# Designing a minibinder against a DUF2461 protein

The target was a DUF2461 domain-containing protein from Bacteroidota.

Target sequence: MIAPSTLTFLSELKANNHKEWFAANRSRYEAARNNFLDFVDHLIDGIAEYDGGVAGLEPKKCMFRINRDIRFSKNKAPYKTNFGAHIAPGGRKSPYAGYYLHLEPGQCFLAGGKYHPQPEELRAIRTHIEGHAPRLRAILAEPEFQAVYGEMKGDSLKTAPKGYPKDHPDLDLIRRKDFFVVHECGEEVMLSEEFADYVVSVFKVVQPLNAFLNEAVG

Starting binder sequence: MKSKQEELDELFRILLERFREENKKKNVAAFYRLRSMIENYLKRGASPEALEELIEYMEELRRQRGLSRKIRRIVESILRKLREERERLRRR

Predicted structure:
């Protein structure tokens, strides 16, 4: 269960995003972080029932750091205002498509699939689609997938990628640069006792897409 | 052959049928998920006929015995959204 104090901490961090405030509030950060890690641990157990690749993952390996990389940013605020976890074999650094939880006051969402694949990964995914397009189309057309996630997000090329004919029968899939979906959560369910079960059930709907992509990535 | 609207409405008929199975267990998380799916459907545009079917179904659920207080509130929330959408469509 996500504690209301975890969200309160993130809201106040947003309003006081500087090192002095964070240092004075470190114990609140540690409590919020531990609350989030415990929640991610429950998610891993639930997801493992339908995706064995995440079984036994340590929550700490899935959680993104609170520090921002500000080397090239005009915004020099030192901390993120969200907690995030990428649940996939190998954790947050995994090349695999996985299950992403974003916890931010007013902006909770779940995501699946593959976000910003590296060039080698994108080539592998396109090759896999070319050999298995009917299966991908069936996954995306599944009624519950459409109801929970809708259409895949992200960018596409305007025309065929290099090495593919402009009249390729699956060009709509092959010209994509991203293969991810998003599900936005309301604050009511996020603060409910049922939130872990809810998240696990939503992630289950994207597991077939993750499996498809992970056959290519690897 | 089928229009985009007909495909969307059929998707939601399948959704309601699957939900009927989950409703037997009165699972609160399932009702939260139903609300999210209905909200997504409304954003994509429900036909007037499908919207009426949804309203009738949700009213039937509201009248069921043994609903927890949380489930009852979720169902009321869904009904409010559906009725607002019905009013919006009647004014167009």
């Amino acid at each position: 269960m996500i504690a209301p104090s975890t969200l309160t901490f993130l809201s106040e961090l947003k309003a006081n995003n500087h090192k002095e405030w964070f240092a004075a509030n470190r114990s609140r950060y540690e409590a919020a972080r531990n609350n989030f890690l415990d929640f991610v641990d429950h998610l891993i157990d639930g997801i493992a029932e339908y995706d064995g690749g995440v079984a036994g993952l340590e929550p700490k390996k899935c959680m993104f750091r609170i520090n921002r990389d500000i080397r090239f940013s005009k915004n020099k605020a030192p901390y993120k205002t969200n907690f995030g976890a990428h649940i996939a074999p190998g954790g947050r650094k995994s090349p695999y498509a996985g299950y992403y939880l974003h916890l931010e006051p007013g902006q909770c969402f779940l995501a699946g699939g593959k976000y910003h694949p590296q060039p080698e990964e994108l080539r592998a995914i396109r090759t896999h689609i070319e050999g298995h397009a009917p299966r991908l189309r069936a996954i995306l057309a599944e009624p519950e997938f459409q109801a929970v996630y809708g259409e895949m997000k992200g960018d596409s090329l305007k025309t065929a990628p290099k090495g593919y004919p402009k009249d390729h029968p699956d060009l709509d899939l092959i010209r994509r640069k991203d293969f991810f979906v998003v599900h936005e959560c309301g604050e009511e369910v996020m603060l409910s006792e049922e939130f872990a079960d809810y998240v696990v059930s939503v992630f289950k709907v994207v597991q077939p897409l993750n499996a498809f992509l992970n056959e290519a990535v690897g | 052959m089928k229009s985009k609207q007909e495909e969307l409405d059929e998707l939601f008929r399948i959704l309601l049928e699957r939900f009927r199975e989950e409703n037997k267990k009165k699972n609160v998380a399932a009702f939260y998920r139903l609300r999210s799916m209905i909200e997504n459907y409304l954003k994509r545009g429900a036909s007037p006929e499908a919207l009426e079917e949804l309203i009738e179904y949700m009213e039937e659920l509201r009248r069921q015995r043994g609903l927890s207080r949380k489930i009852r509130r979720i169902v009321e929330s869904i009904l409010r959204k559906l009725r607002e959408e019905r009013e919006r469509l009647r004014r167009r």

Every structure here was modelled, and every binding outcome was predicted from the modelled interface rather than measured.

## 1. Arg18Pro + Arg44Trp

Arg18Pro + Arg44Trp was a poorer predicted binder than the starting design, which remained the current lead. In binder helix 1, proline gave up Arg18's salt bridge to target Glu142. In helix 2, tryptophan exchanged Arg44's hydrogen bond to target Gln146 for packing against Gln146, Ala147 and Gly150. Either lost polar contact could have mattered, as could proline's tendency to disrupt helices.

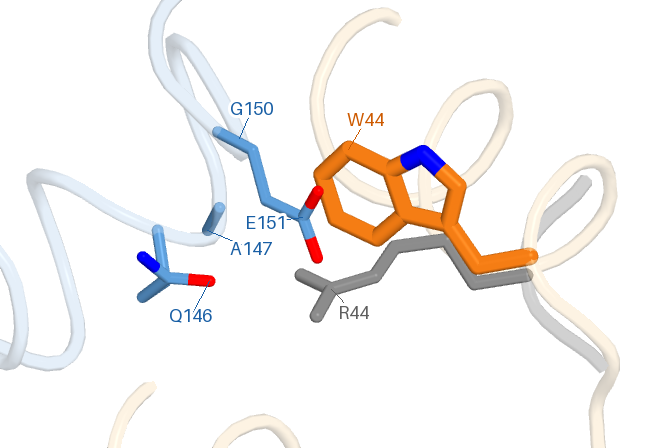
Arg44Trp beside target Gln146, Ala147, Gly150 and Glu151, with the old side chain gray, the new one orange and target residues blue. In every panel, a dashed line is a polar contact in that particular model; the text goes by what most predictions agree on, which may be fewer bonds.

## 2. Tyr32His

Tyr32His sharply reduced predicted binding. From helix 2, the tyrosine had rested against target Glu188, Val189, Ser192 and Tyr198, whereas histidine reached only Val189 and Tyr198. Binder Ala29 also lost contact with target Tyr198. The smaller, more polar ring probably suited this partly hydrophobic patch poorly.

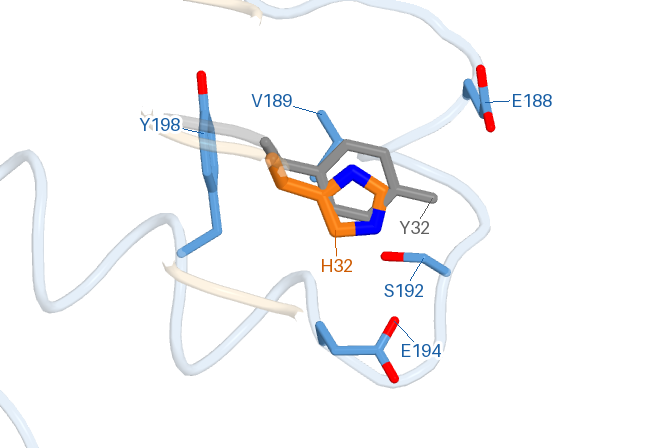
Tyr32His among target Glu188, Val189, Ser192, Glu194 and Tyr198.

## 3. Met37Phe

Met37Phe ranked worse than the current lead. This helix 2 position still touched target Ala147 and Val148 and now reached Glu144, but binder Arg33 lost its salt bridge to that glutamate. The rigid ring may have crowded a space that flexible methionine fitted more easily.

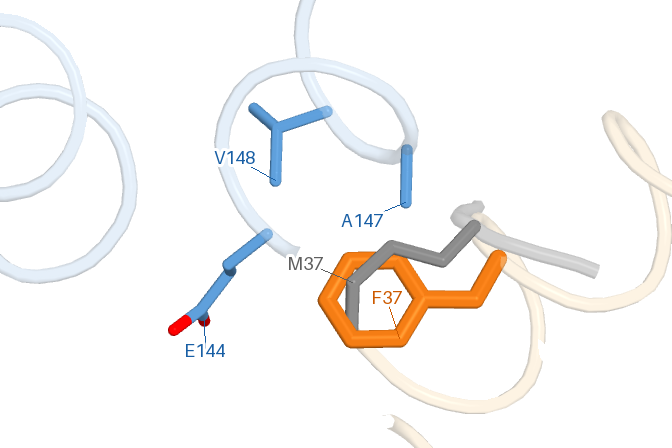
Met37Phe next to target Glu144, Ala147 and Val148.

## 4. Leu61Ile

Leu61Ile was predicted to be neutral and was not kept. Neither side chain made a persistent target contact from helix 3, so this conservative substitution probably had little bearing on the interface.

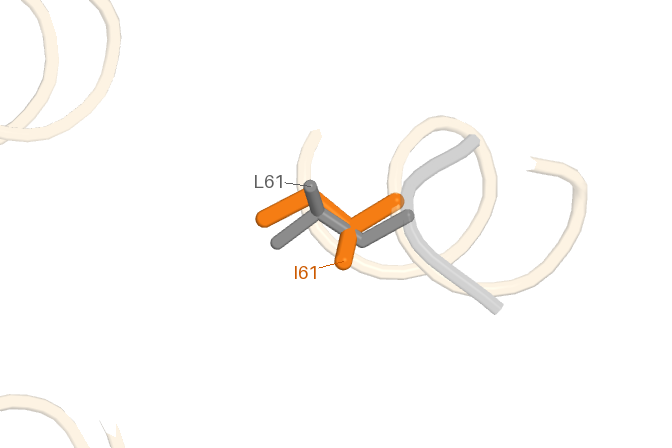
Leu61Ile, with no target residue near enough to be drawn.

## 5. Arg33Phe

Arg33Phe left predicted binding essentially unchanged, and the current lead stood. The helix 2 arginine had formed a salt bridge with target Glu144 and lain against Tyr198. Phenylalanine instead packed against both, along with target Val148 and Val202, while binder Ala29 lost its contact with target Tyr198. Broader nonpolar contact apparently offset the losses.

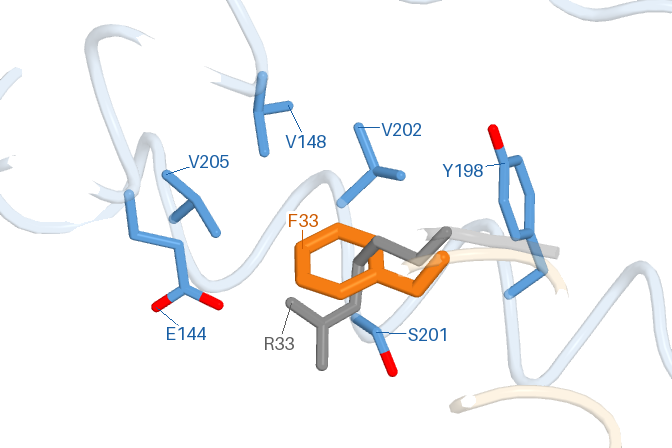
Arg33Phe facing target Glu144, Val148, Tyr198 and Val202.

## 6. Leu11Phe + Asn40Leu

Leu11Phe + Asn40Leu was inferior by the score. In helix 1, phenylalanine retained leucine's contacts with target Pro143 and Gln146. In helix 2, Asn40 had hydrogen-bonded to the target backbone at Ala147 and Val148, but leucine, lacking a polar group, only grazed that stretch. The missing hydrogen bonds were a plausible cause, although the bulkier Phe11 could also have contributed.

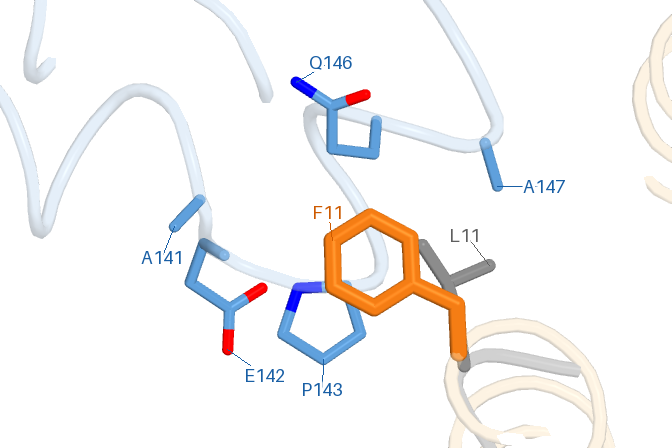
Leu11Phe near target Pro143, Gln146 and Ala147.

## 7. Arg18Asp + Tyr32Phe

Arg18Asp + Tyr32Phe was predicted to be deleterious. Phenylalanine preserved the tyrosine's packing against target Glu188, Val189, Ser192 and Tyr198. Aspartate lost the salt bridge to target Glu142 and placed negative charge opposite an acidic surface. The contacts pointed to binder position 18, without excluding a cost for removing the tyrosine hydroxyl.

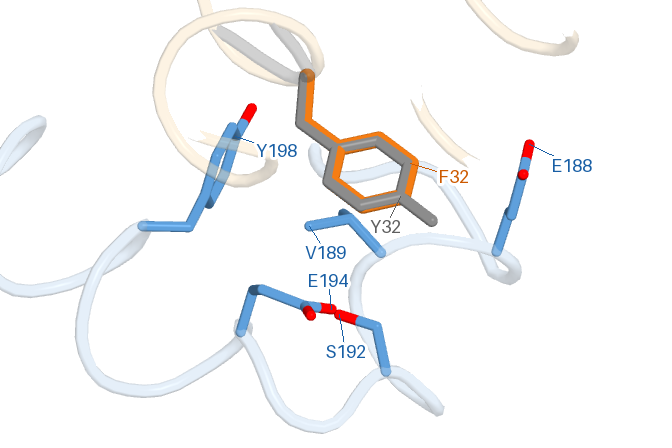
Tyr32Phe with target Glu188, Val189, Ser192, Glu194 and Tyr198.

## 8. Ile14Val + Ala29Val

Ile14Val + Ala29Val improved predicted binding and became the current lead. In helix 1, the shorter Val14 still met target Pro143. In helix 2, Val29 kept alanine's contacts with target Asp197 and Tyr198 and added Glu194, although binder Tyr32 stopped touching target Glu188. Fuller packing by Val29 may have supplied the gain, but neither substitution was tested alone.

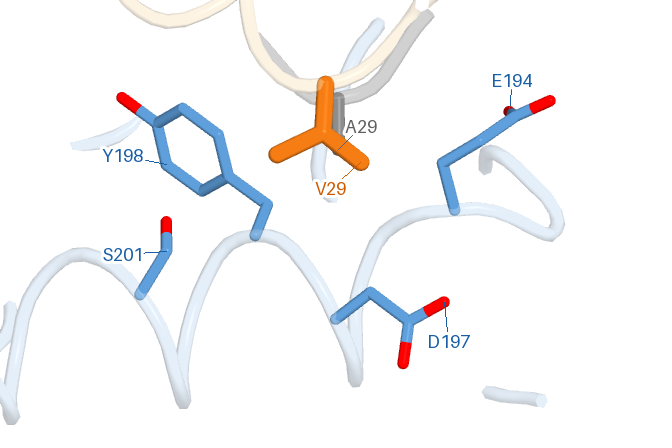
Ala29Val beside target Glu194, Asp197, Tyr198 and Ser201.

## 9. Lys43Asn

Lys43Asn ranked about level with the new lead and was not retained. In that design the helix 2 lysine only brushed target Glu184, and asparagine made no lasting contact, so there was probably little to lose.

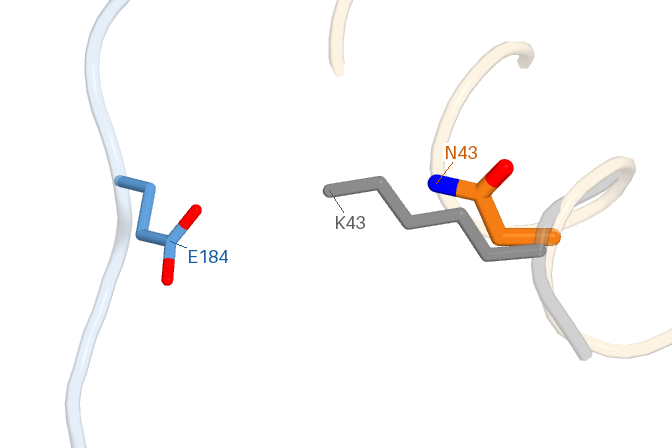
Lys43Asn near target Glu184.

## 10. Lys70Arg

Predicted binding was reduced by Lys70Arg. From helix 4, arginine maintained the salt bridges to target Glu193 and Glu194 but lost lysine's packing against Glu194. Elsewhere, binder Tyr32 regained target Glu188, and binder Arg44 formed a salt bridge with target Glu151. Lysine's shape may have fitted better, but the contacts did not clearly explain the decline.

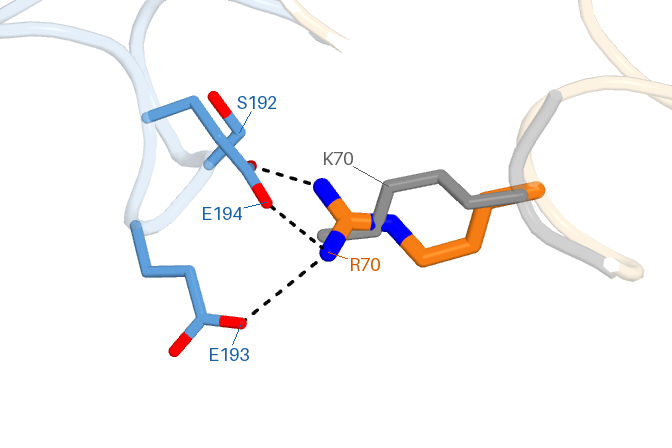
Lys70Arg alongside target Ser192, Glu193 and Glu194.

## 11. Arg18Met + Arg35Ser

Arg18Met + Arg35Ser was a poorer predicted binder than the current lead. Arg18 had paired with target Glu142 and leaned on Pro143, while Arg35 in helix 2 had paired with target Glu188. Neither replacement held a steady contact. Losing positive charge opposite these glutamates probably outweighed gains elsewhere, including a hydrogen bond from binder Ser36 to target Tyr198, though each substitution's share was unresolved.

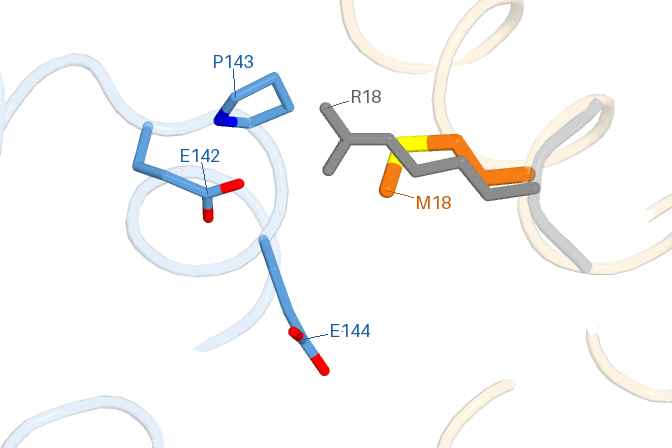
Arg18Met opposite target Glu142, Pro143 and Glu144.

## 12. Leu15Met + Arg18Gln

Leu15Met + Arg18Gln ranked worse. In helix 1, methionine reproduced leucine's contacts with target Pro143, Glu144 and Ala147. Glutamine, polar but uncharged, lost Arg18's hold on target Glu142 and Pro143. The recurring decline whenever Arg18 was replaced suggested that its salt bridge mattered, although a second substitution was always present.

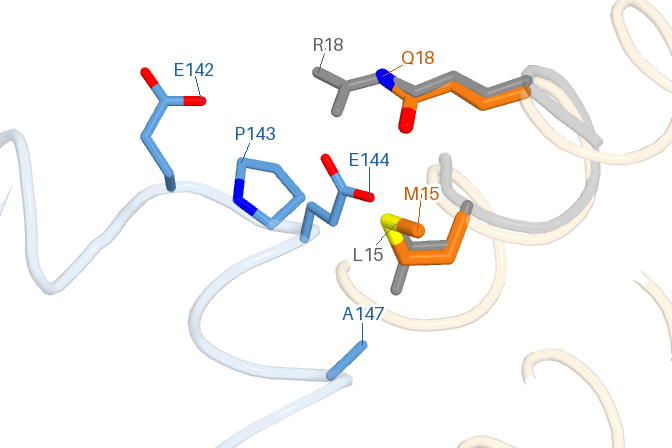
Leu15Met + Arg18Gln beside target Glu142, Pro143, Glu144 and Ala147.

## 13. Leu11Ile

Leu11Ile was superior by the score and joined Val14 and Val29 in the current lead. Isoleucine touched the same target residues as leucine, Pro143 and Gln146, while binder Ser36 gained a hydrogen bond to target Tyr198. The local contacts did not explain the benefit, though branching closer to the backbone may have subtly changed how the helices sat.

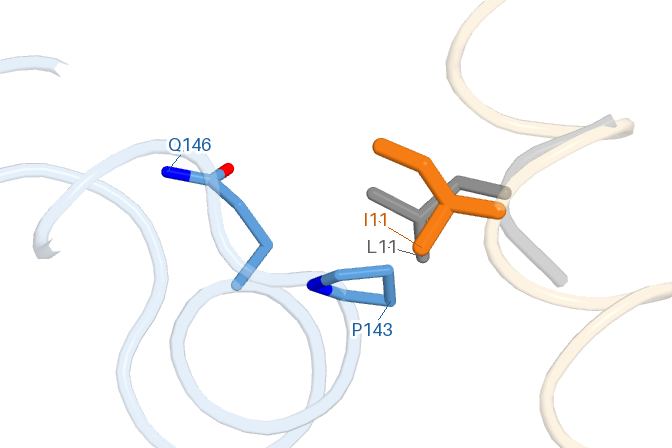
Leu11Ile against target Pro143 and Gln146.

## 14. Arg33Tyr + Arg44Pro

Arg33Tyr + Arg44Pro reduced predicted binding. Tyrosine replaced Arg33's salt bridge to target Glu144 with a hydrogen bond and added packing against Glu144, Val148 and Val202, but lost the hydrogen bonds to target Ser201. Proline removed Arg44's hydrogen bonds to the side chain and backbone of target Gln146, and binder Ser36 lost its bond to target His183. Since an aromatic residue had earlier been tolerated at binder position 33, the proline in helix 2 seemed the likelier cause.

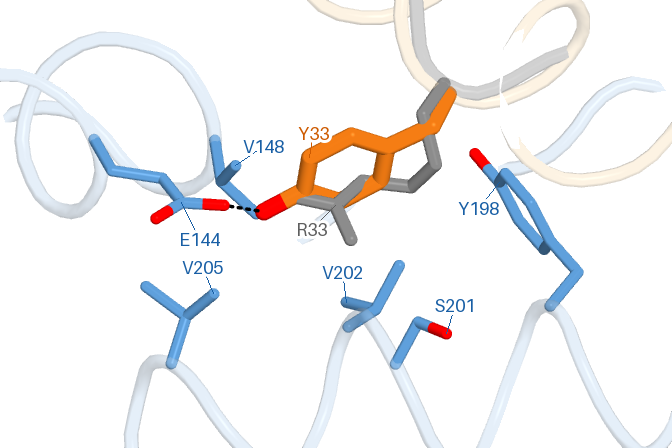
Arg33Tyr among target Glu144, Val148, Tyr198, Ser201 and Val202.

## 15. Tyr32His

Tyr32His, now made in the lead carrying Ile11, Val14 and Val29, again ranked far worse. Histidine kept contact with target Val189 and Tyr198, lost Ser192, and both touched and hydrogen-bonded to Glu194. Binder Lys70 also gained a salt bridge to target Glu193. These added polar contacts apparently could not replace the fit of the larger ring.

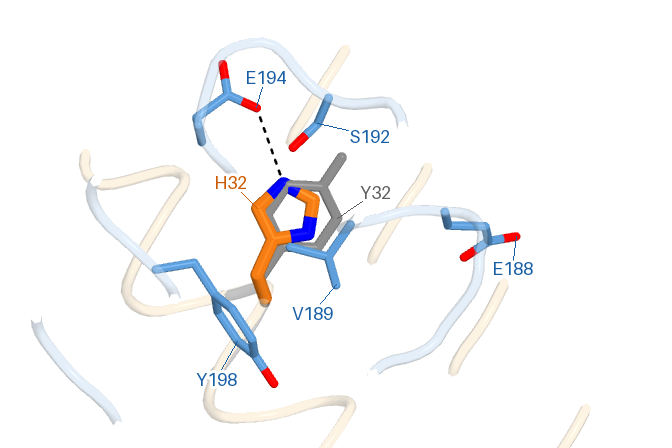
Tyr32His near target Glu188, Val189, Ser192, Glu194 and Tyr198.

## 16. Tyr32Gly

Tyr32Gly was predicted to be strongly deleterious. It removed the side chain that had lain against target Val189, Ser192 and Tyr198, and the variant could not be placed reliably on the target, so its contacts were unknown. The result fitted an anchoring role for the ring, although glycine may also have destabilized helix 2.

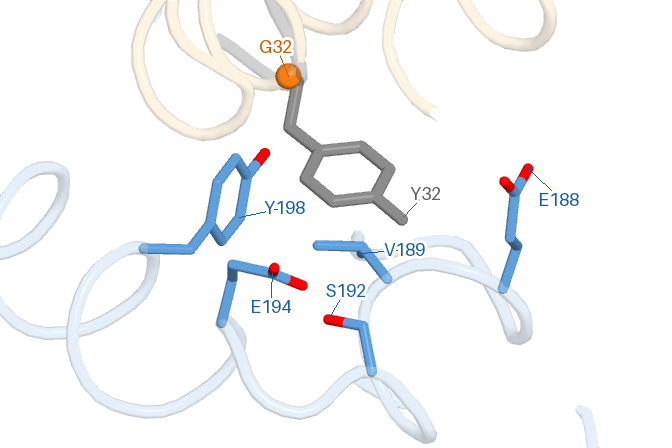
Tyr32Gly, laid onto the earlier design's pose, with target Glu188, Val189, Ser192, Glu194 and Tyr198.

## 17. Arg35Leu

With Arg35Leu, predicted binding was about unchanged, and the current lead was kept. The salt bridge to target Glu188 dwindled to a glancing contact. Other contacts shifted both ways: binder Lys70 gained a salt bridge to target Glu193, for example, while binder Arg44 lost a hydrogen bond to target Gln146. Arg35's bridge thus appeared dispensable, hinting that the loss of Arg18 had mattered more in variant 11.

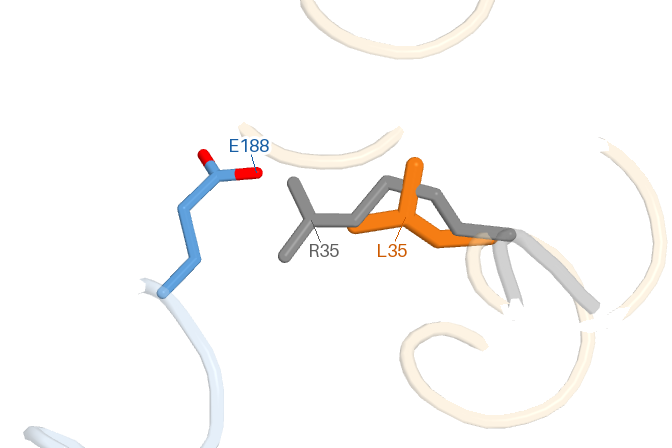
Arg35Leu beside target Glu188.

## The resulting design

The best design was variant 13, carrying Leu11Ile + Ile14Val + Ala29Val. It was a far better predicted binder than the starting design, and its interface was modelled with confidence.

Final binder sequence: MKSKQEELDEIFRVLLERFREENKKKNVVAFYRLRSMIENYLKRGASPEALEELIEYMEELRRQRGLSRKIRRIVESILRKLREERERLRRR

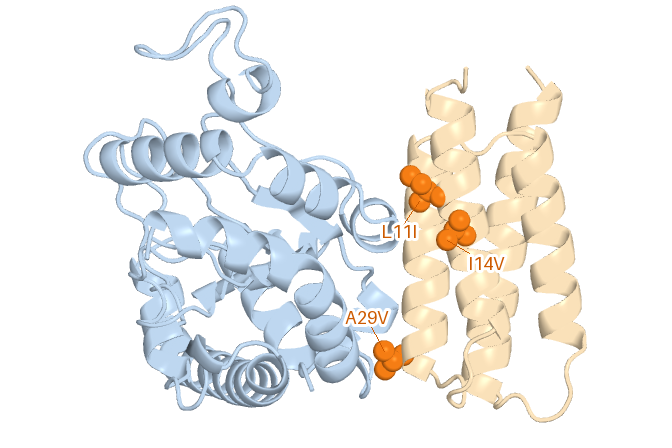
The whole final complex, with the target pale blue, the binder pale orange and the side chains changed by Leu11Ile + Ile14Val + Ala29Val as orange spheres.

## What this target wanted from a binder

The predictions favored hydrophobic packing bordered by positive charge, with binder helix 2 carrying most of the interface. The clearest preference was for a large aromatic side chain at binder position 32, where tyrosine met target Val189, Ser192 and Tyr198. Branched nonpolar residues were also favored: isoleucine at binder position 11, against target Pro143 and Gln146, and valines at 14 and 29 as a pair, the latter against target Glu194, Asp197 and Tyr198.

Among polar contacts, the predictions preferred lysine to arginine at binder position 70, opposite target Glu194. They also supported keeping binder Arg18 for target Glu142, binder Asn40 for the target backbone at Ala147 and Val148, and binder Arg44 for target Gln146, though that evidence came only from paired substitutions. Binder positions 33, 35, 43 and 61 each tolerated a replacement without benefit.

Above all, the predictions argued against histidine or glycine at binder position 32. They also disfavored phenylalanine at 37 and, less certainly, proline in the contacting helices. Additional contacts alone did not reliably make a better predicted binder.